The target was a bacterial anti-sigma factor antagonist. The site addressed by the nanobody was a helical surface, largely hydrophobic, with basic residues and loops around it.

Target sequence: MEMTILRRNDRNGVVVAFLKGIVDGESAQMFEKKIIDLIAQEDKFFIINMSETEYITSAGLRSFLVIGKLLRGRRGRIAVSNFNESVGEVFKMMNFDSLFAMYTTEEEALGAICSPGPETTVY

Starting nanobody: EVQLVESGGGLVQAGGSLRLFCAASGFNVSDYWIAWLRQAPGKRREWVALILDDDLTVYADSVKDRFTISRDNAKNTVSLQMNSLKPEDTAIYFCARVKDLSFDLWGQGTQVTVSS

Modelled complex:
Amino acid sequence: MEMTILRRNDRNGVVVAFLKGIVDGESAQMFEKKIIDLIAQEDKFFIINMSETEYITSAGLRSFLVIGKLLRGRRGRIAVSNFNESVGEVFKMMNFDSLFAMYTTEEEALGAICSPGPETTVY
Amino acid sequence: EVQLVESGGGLVQAGGSLRLFCAASGFNVSDYWIAWLRQAPGKRREWVALILDDDLTVYADSVKDRFTISRDNAKNTVSLQMNSLKPEDTAIYFCARVKDLSFDLWGQGTQVTVSS
């Protein structure tokens, strides 16, 4: 799994993370550690662009749960975008679409995160 | 035979508390993620609480700080302590096991009714 981090300073400093490949035990730990380090540096709003993510394992899903819990405690948010059918089905079957804001495109996620509206419904 | 059986449901007044139990047989609850879900009349089944195999817990926002999921490995049970109950918590509550990123085993459910 490869990960690329971009900060969208034109969009209130939202962090966009691109995950390429398979999110499994070892790569899930690396992803989790990297995002936690960014949270410690005061980043609060994250979009995980999954356009190159092939699939996600239980370890990967666990990392999303840990990160989401941490961000909720800091009034931050995590959203996912550009997921394929396999990844989307995992989130749907686990009813995790009620825990994370899910968007078809990164642009939709960026628009929603920058909105002053109902930010408290992201979970 | 693998099985989950819920118990502890009943009728309670708003503001009250109940404790639900999920008893497992044929497998160890410590080896799996175990969830509580609920289904109110006319609504789809919704996720309530999850306990992972390393005891990490996650809650739906609607029940956070009111409900507590816990595991008793000696009794092979998972429980849900429900405090500050509201009429909107009225539902059939199910426990379920997660295997291969899906709910592969369900209990029959236990009714919780919260009167105003």

Residues are numbered sequentially along each chain, not by an antibody scheme. All structures and binding outcomes here were computed rather than measured. Each round altered the current lead, the best design up to that point.

## Round 1: Leu52Tyr

Leu52, in the nanobody's CDR2 loop, lay against target Arg62. Replacing it with tyrosine was predicted to be damaging, so the starting design remained the lead. The variant had no reliable binding pose; perhaps the ring was too bulky here.

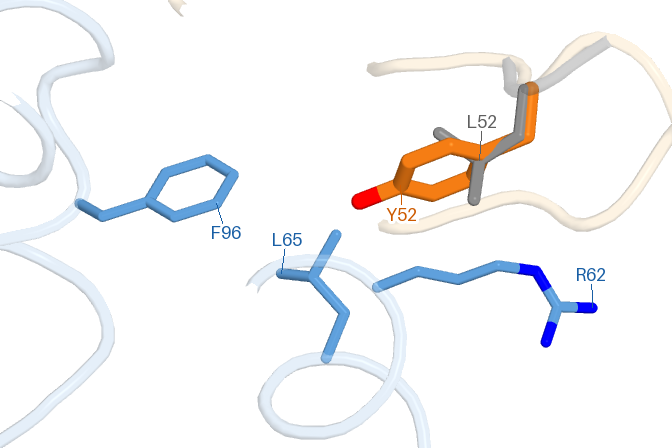
Leu52Tyr overlaid on the earlier pose, with the old side chain gray, the new one orange, and target Arg62, Leu65 and Phe96 blue. These views use one predicted model apiece and draw its polar contacts as dashes; only those that persist from model to model count as bonds in the text.

## Round 2: Trp33Leu

Trp33 in CDR1 spanned target Ser58, Leu61, Arg62 and Met94. Leucine was predicted to be damaging and was dropped. The complex could not be modelled with confidence, plausibly because leucine cannot cover the same surface as an indole ring.

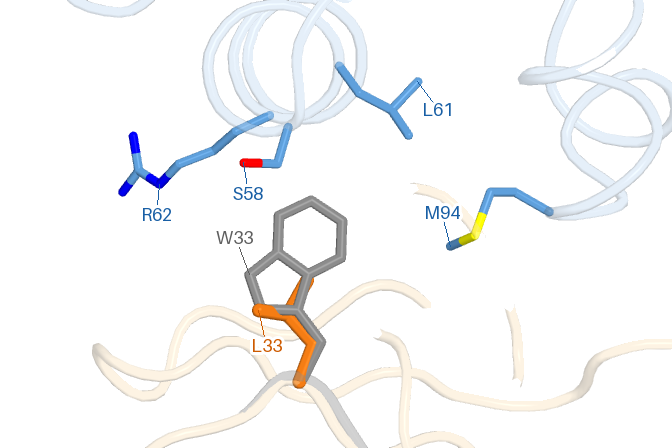
Trp33Leu overlaid on the earlier pose, with target Ser58, Leu61, Arg62 and Met94.

## Round 3: Leu56Glu

Leu56 in CDR2 rested on target Val66. The prediction for glutamate was damaging, and leucine stayed. No dependable pose emerged. A charge beside valine may have cost more than the nearby basic residues could repay.

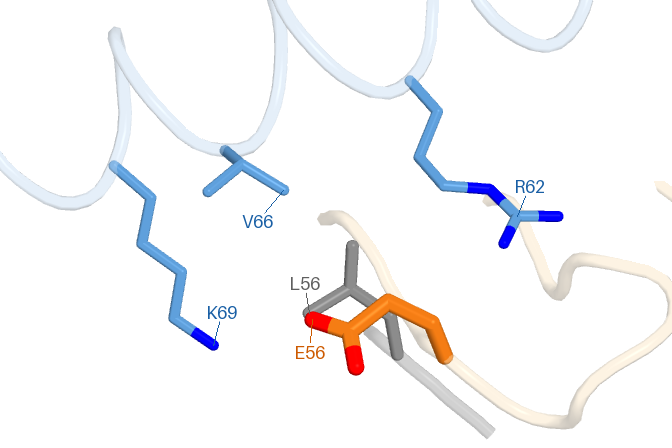
Leu56Glu near target Arg62, Val66 and Lys69.

## Round 4: Leu101Glu

Leu101 in CDR3 touched target Thr57, Ser58 and Val90. Glutamate was predicted to be advantageous, and this variant became the current lead.

Glu101 hydrogen-bonded to target Tyr55 and the backbone of Ser58 while packing against Thr57, Leu61 and Val90. Those bonds probably outweighed the loss of a contact between binder Leu50 and target Phe96.

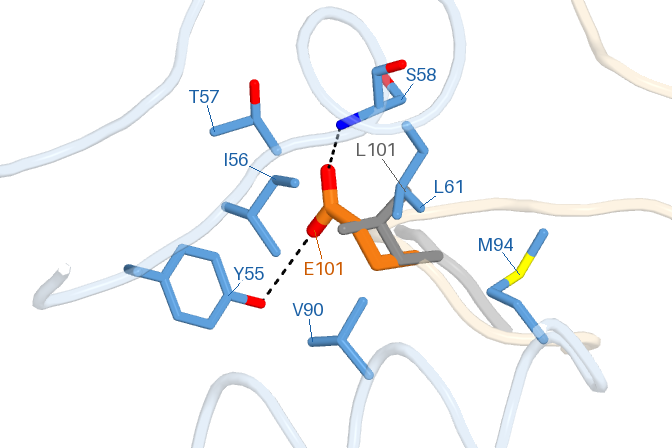
Leu101Glu among target Tyr55, Thr57, Ser58, Leu61 and Val90.

## Round 5: Ser102Arg

Ser102 in CDR3 only grazed target Met93 and Met94. Arginine was predicted to be tolerated, with no real gain, so the lead kept serine. The longer side chain settled against Met93, apparently adding little in this design.

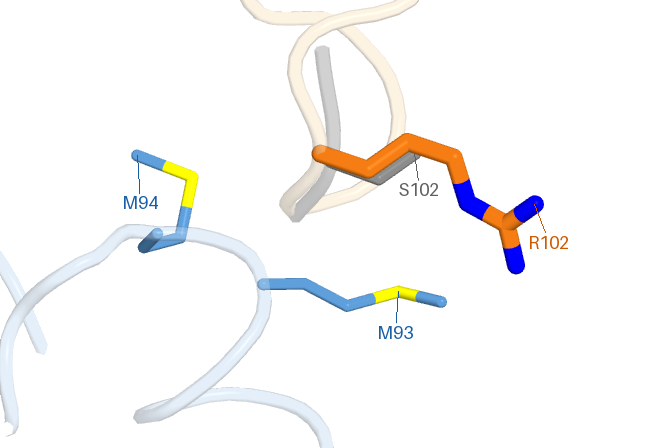
Ser102Arg beside target Met93 and Met94.

## Round 6: Asp54Arg

Asp54 in CDR2 formed a salt bridge with target Arg62. Reversing its charge was predicted to be severely damaging, and the change was discarded. No credible pose was found, most likely because an attractive pair had become two repelling arginines.

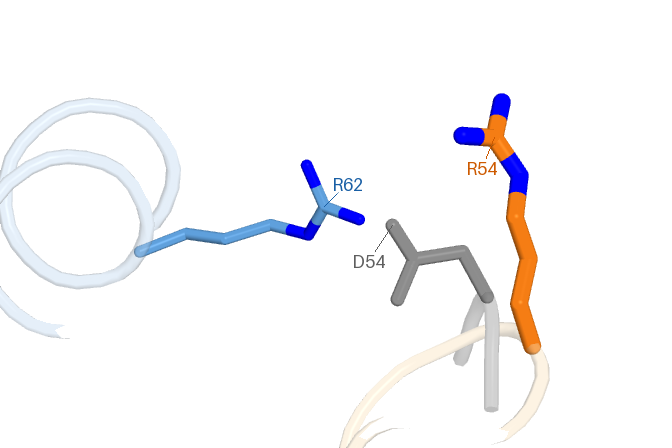
Asp54Arg with target Arg62.

## Round 7: Thr57Ile

The binder's Thr57, in CDR2, had a backbone hydrogen bond to target Lys69. Isoleucine was predicted to be tolerated but did not displace the lead. It merely brushed Lys69, suggesting that the hydrogen bond contributed little.

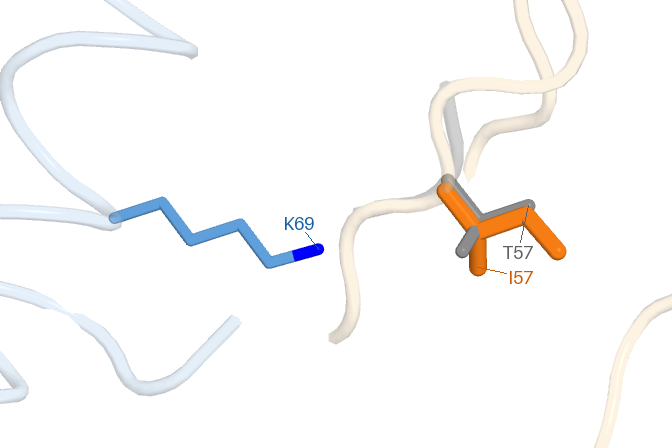
Binder Thr57Ile next to target Lys69.

## Round 8: Ser102Glu

Ser102, still in faint contact with target Met93 and Met94, was changed to glutamate. This was predicted to be tolerated, and the lead stood. Like arginine, glutamate leaned on Met93, so charge seemed unimportant here at this stage.

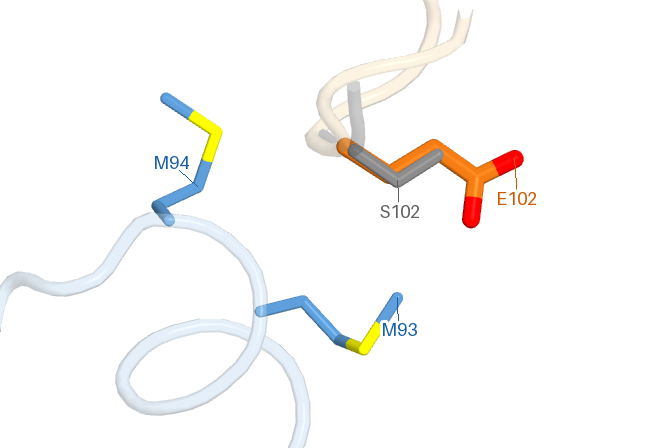
Ser102Glu beside target Met93 and Met94.

## Round 9: Phe103Tyr

Phe103 in CDR3 sat against target Met94. Adding a hydroxyl to make tyrosine was predicted to be advantageous, and the change was carried forward. Tyr103 traded the Met94 contact for a hydrogen bond to target Asn95, which suggests that the ring's tip lay at a polar edge of the site.

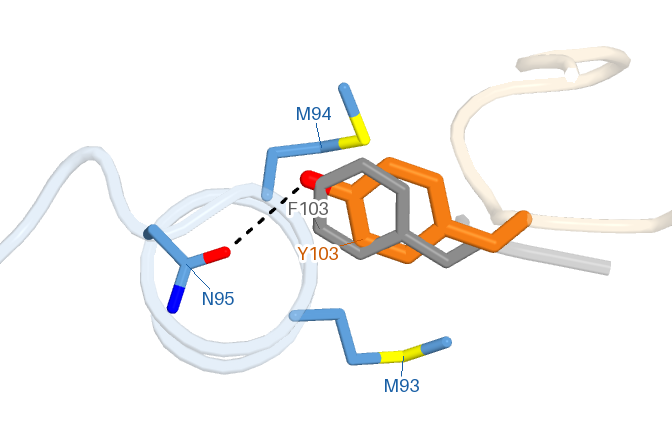
Phe103Tyr with target Met93, Met94 and Asn95.

## Round 10: Thr57Asp

In the current lead, binder Thr57 made only glancing contact with target Lys69 and Tyr123. Aspartate was predicted to be tolerated, no better than threonine, and was not adopted. It made both a backbone hydrogen bond and a salt bridge with Lys69. Exposed ion pairs often gain little over contact with water, which may have applied here.

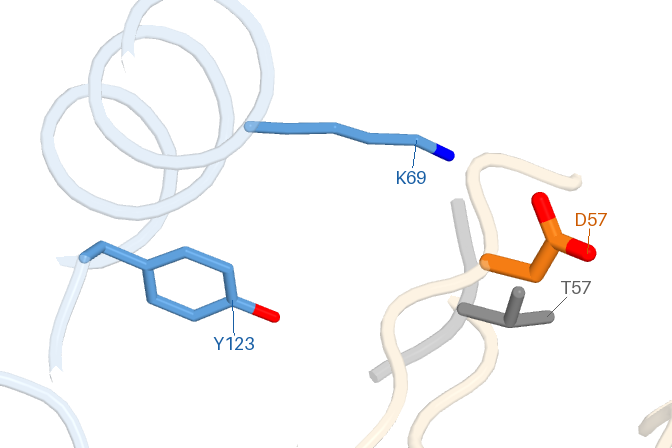
Binder Thr57Asp near target Lys69 and Tyr123.

## Round 11: Leu50Phe

Leu50 in CDR2 by now scarcely reached target Leu65. With phenylalanine, the change was predicted to be advantageous, giving a new lead. The ring packed against target Met94 and Phe96, probably filling hydrophobic space that leucine had left open.

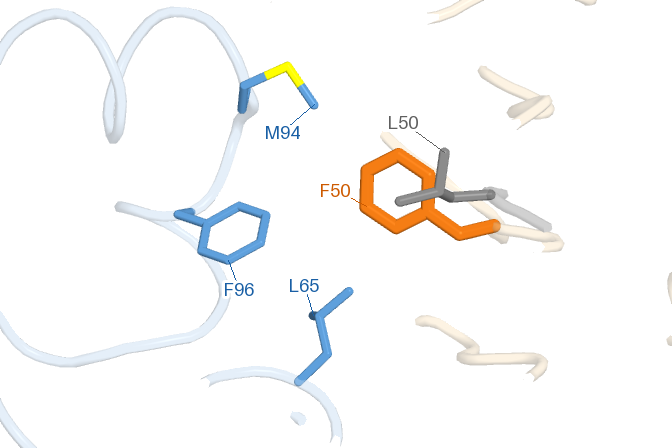
Leu50Phe with target Leu65, Met94 and Phe96.

## Round 12: Tyr103Lys

Tyr103, hydrogen-bonded to target Asn95, was replaced by lysine. This was predicted to be highly damaging, and tyrosine was retained. The variant could not be placed reliably. Lysine can donate hydrogen bonds, but a flexible, charged chain was presumably a poor substitute for a ring beside the target's methionines.

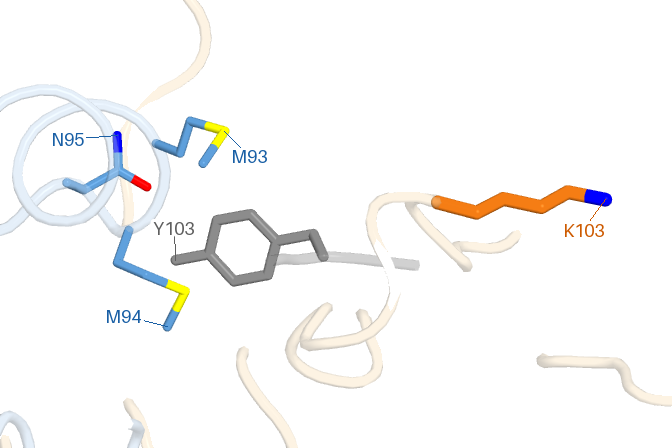
Tyr103Lys overlaid on the earlier pose, with target Met93, Met94 and Asn95.

## Round 13: Val58Asp

Val58 in CDR2 contacted target Leu65. Aspartate was predicted to be damaging and was set aside. It formed a salt bridge with target Arg72, but the Leu65 packing went, as did a contact between binder Asp61 and target Tyr123. The ion pair apparently did not cover those losses.

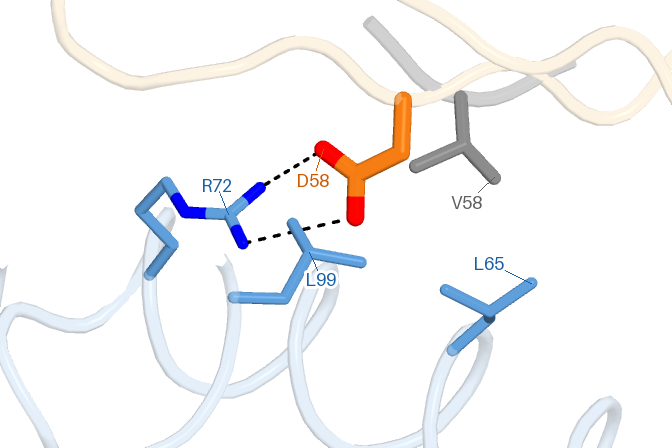
Val58Asp with target Leu65, Arg72 and Leu99.

## Round 14: Trp33Tyr

Trp33 now covered target Ser58, Leu61, Arg62, Leu65 and Met94. Tyrosine was predicted to be severely damaging, leaving the lead unchanged. As with leucine, there was no trustworthy pose. Aromatic character alone seemed insufficient; the size and shape of the indole probably mattered.

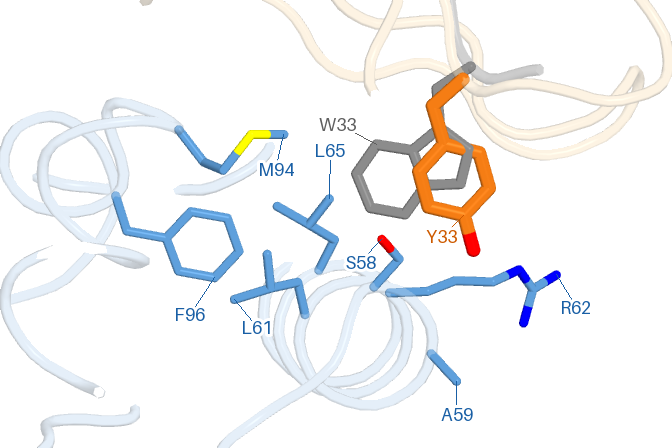
Trp33Tyr among target Ser58, Leu61, Arg62, Leu65, Met94 and Phe96.

## Round 15: Tyr103Trp

Tyr103, the partner of target Asn95, was next changed to tryptophan. The predicted effect was strongly damaging, and the variant was rejected.

Trp103 nevertheless hydrogen-bonded to target Asn95 and the Met93 backbone and packed against Met94, while binder Glu101 gained a hydrogen bond to target Ser58. These contacts did not explain the result, though the larger ring may have strained the fit.

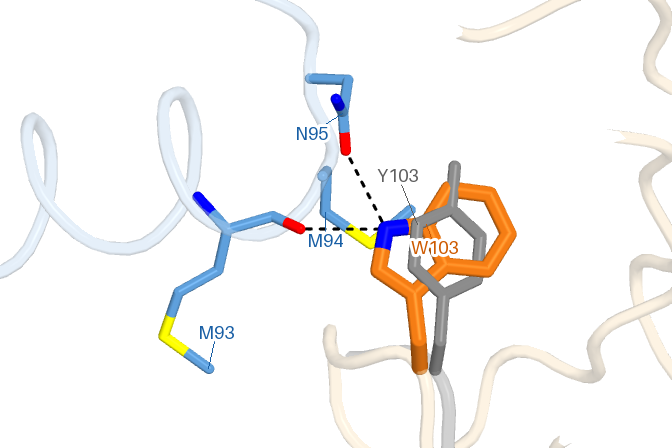
Tyr103Trp with target Met93, Met94 and Asn95.

## Round 16: Ser102Arg

Ser102, now just skimming target Met94, was again changed to arginine. This time it was predicted to be advantageous, and it entered the lead.

Arg102 lay against target Met93 as in round 5, so that contact alone did not explain the difference. The lead had since acquired Tyr103 and Phe50, either of which might have altered how CDR3 sat.

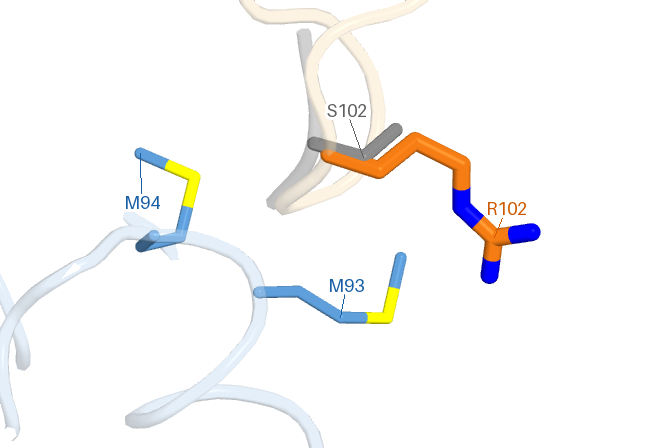
Ser102Arg in the later design, beside target Met93 and Met94.

## Round 17: Glu101Leu

Glu101 hydrogen-bonded to target Tyr55 and the Ser58 backbone and touched target Thr57 and Val90. Restoring leucine was predicted to be damaging, so glutamate stayed.

Leu101 packed against target Thr57, Ser58 and Val90 without either hydrogen bond. Elsewhere, binder Asp61 gained a salt bridge with target Arg72, while binder Trp33 and Lys64 lost contact with target Phe96 and Tyr123, respectively. As in round 4, glutamate's hydrogen bonds seemed the likeliest advantage.

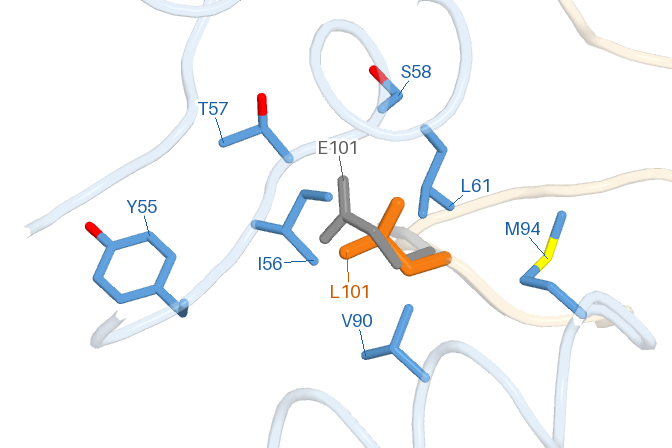
Glu101Leu among target Tyr55, Thr57, Ser58, Leu61 and Val90.

## What the target wants

The best design came from round 16 and carried Leu50Phe/Leu101Glu/Ser102Arg/Phe103Tyr. It was predicted to bind far better than the starting nanobody, with a confidently modelled interface.

Final nanobody: EVQLVESGGGLVQAGGSLRLFCAASGFNVSDYWIAWLRQAPGKRREWVAFILDDDLTVYADSVKDRFTISRDNAKNTVSLQMNSLKPEDTAIYFCARVKDERYDLWGQGTQVTVSS

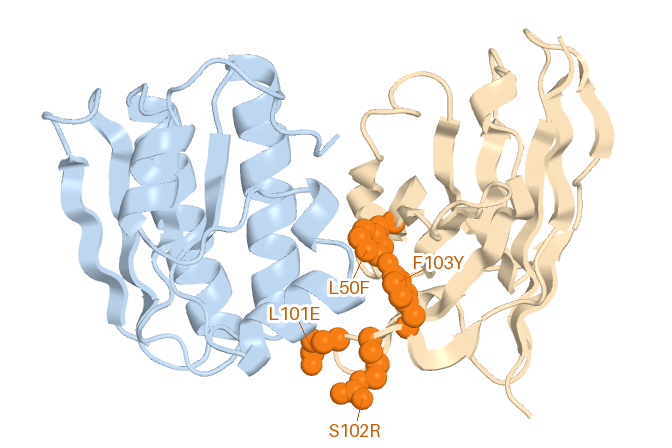
The final complex, with the target pale blue, the binder pale orange, and side chains that differ from the start as orange spheres.

The predictions favored a hydrophobic center, with binder Trp33 and Phe50 covering target Met94 and Phe96, and aliphatic side chains at binder positions 52, 56 and 58 along the target helix bearing Arg62, Leu65 and Lys69. Binder Trp47 and Val98 added packing, and Tyr59, Asp61 and Lys64 met the target's C-terminal tail, but none of these five was varied.

Around that center, the predictions favored specific polar pairs: binder Asp54 with target Arg62, Glu101 with target Tyr55 and Ser58, and Tyr103 with target Asn95. Arginine at binder position 102 helped only in the later design, and position 57 was indifferent to both replacements tried.

They argued against shrinking the binder's Trp33, placing tyrosine at 52, a positive charge at 54, acids at 56 or 58, and lysine or tryptophan at 103. An extra salt bridge or hydrogen bond was not by itself enough to improve predicted binding.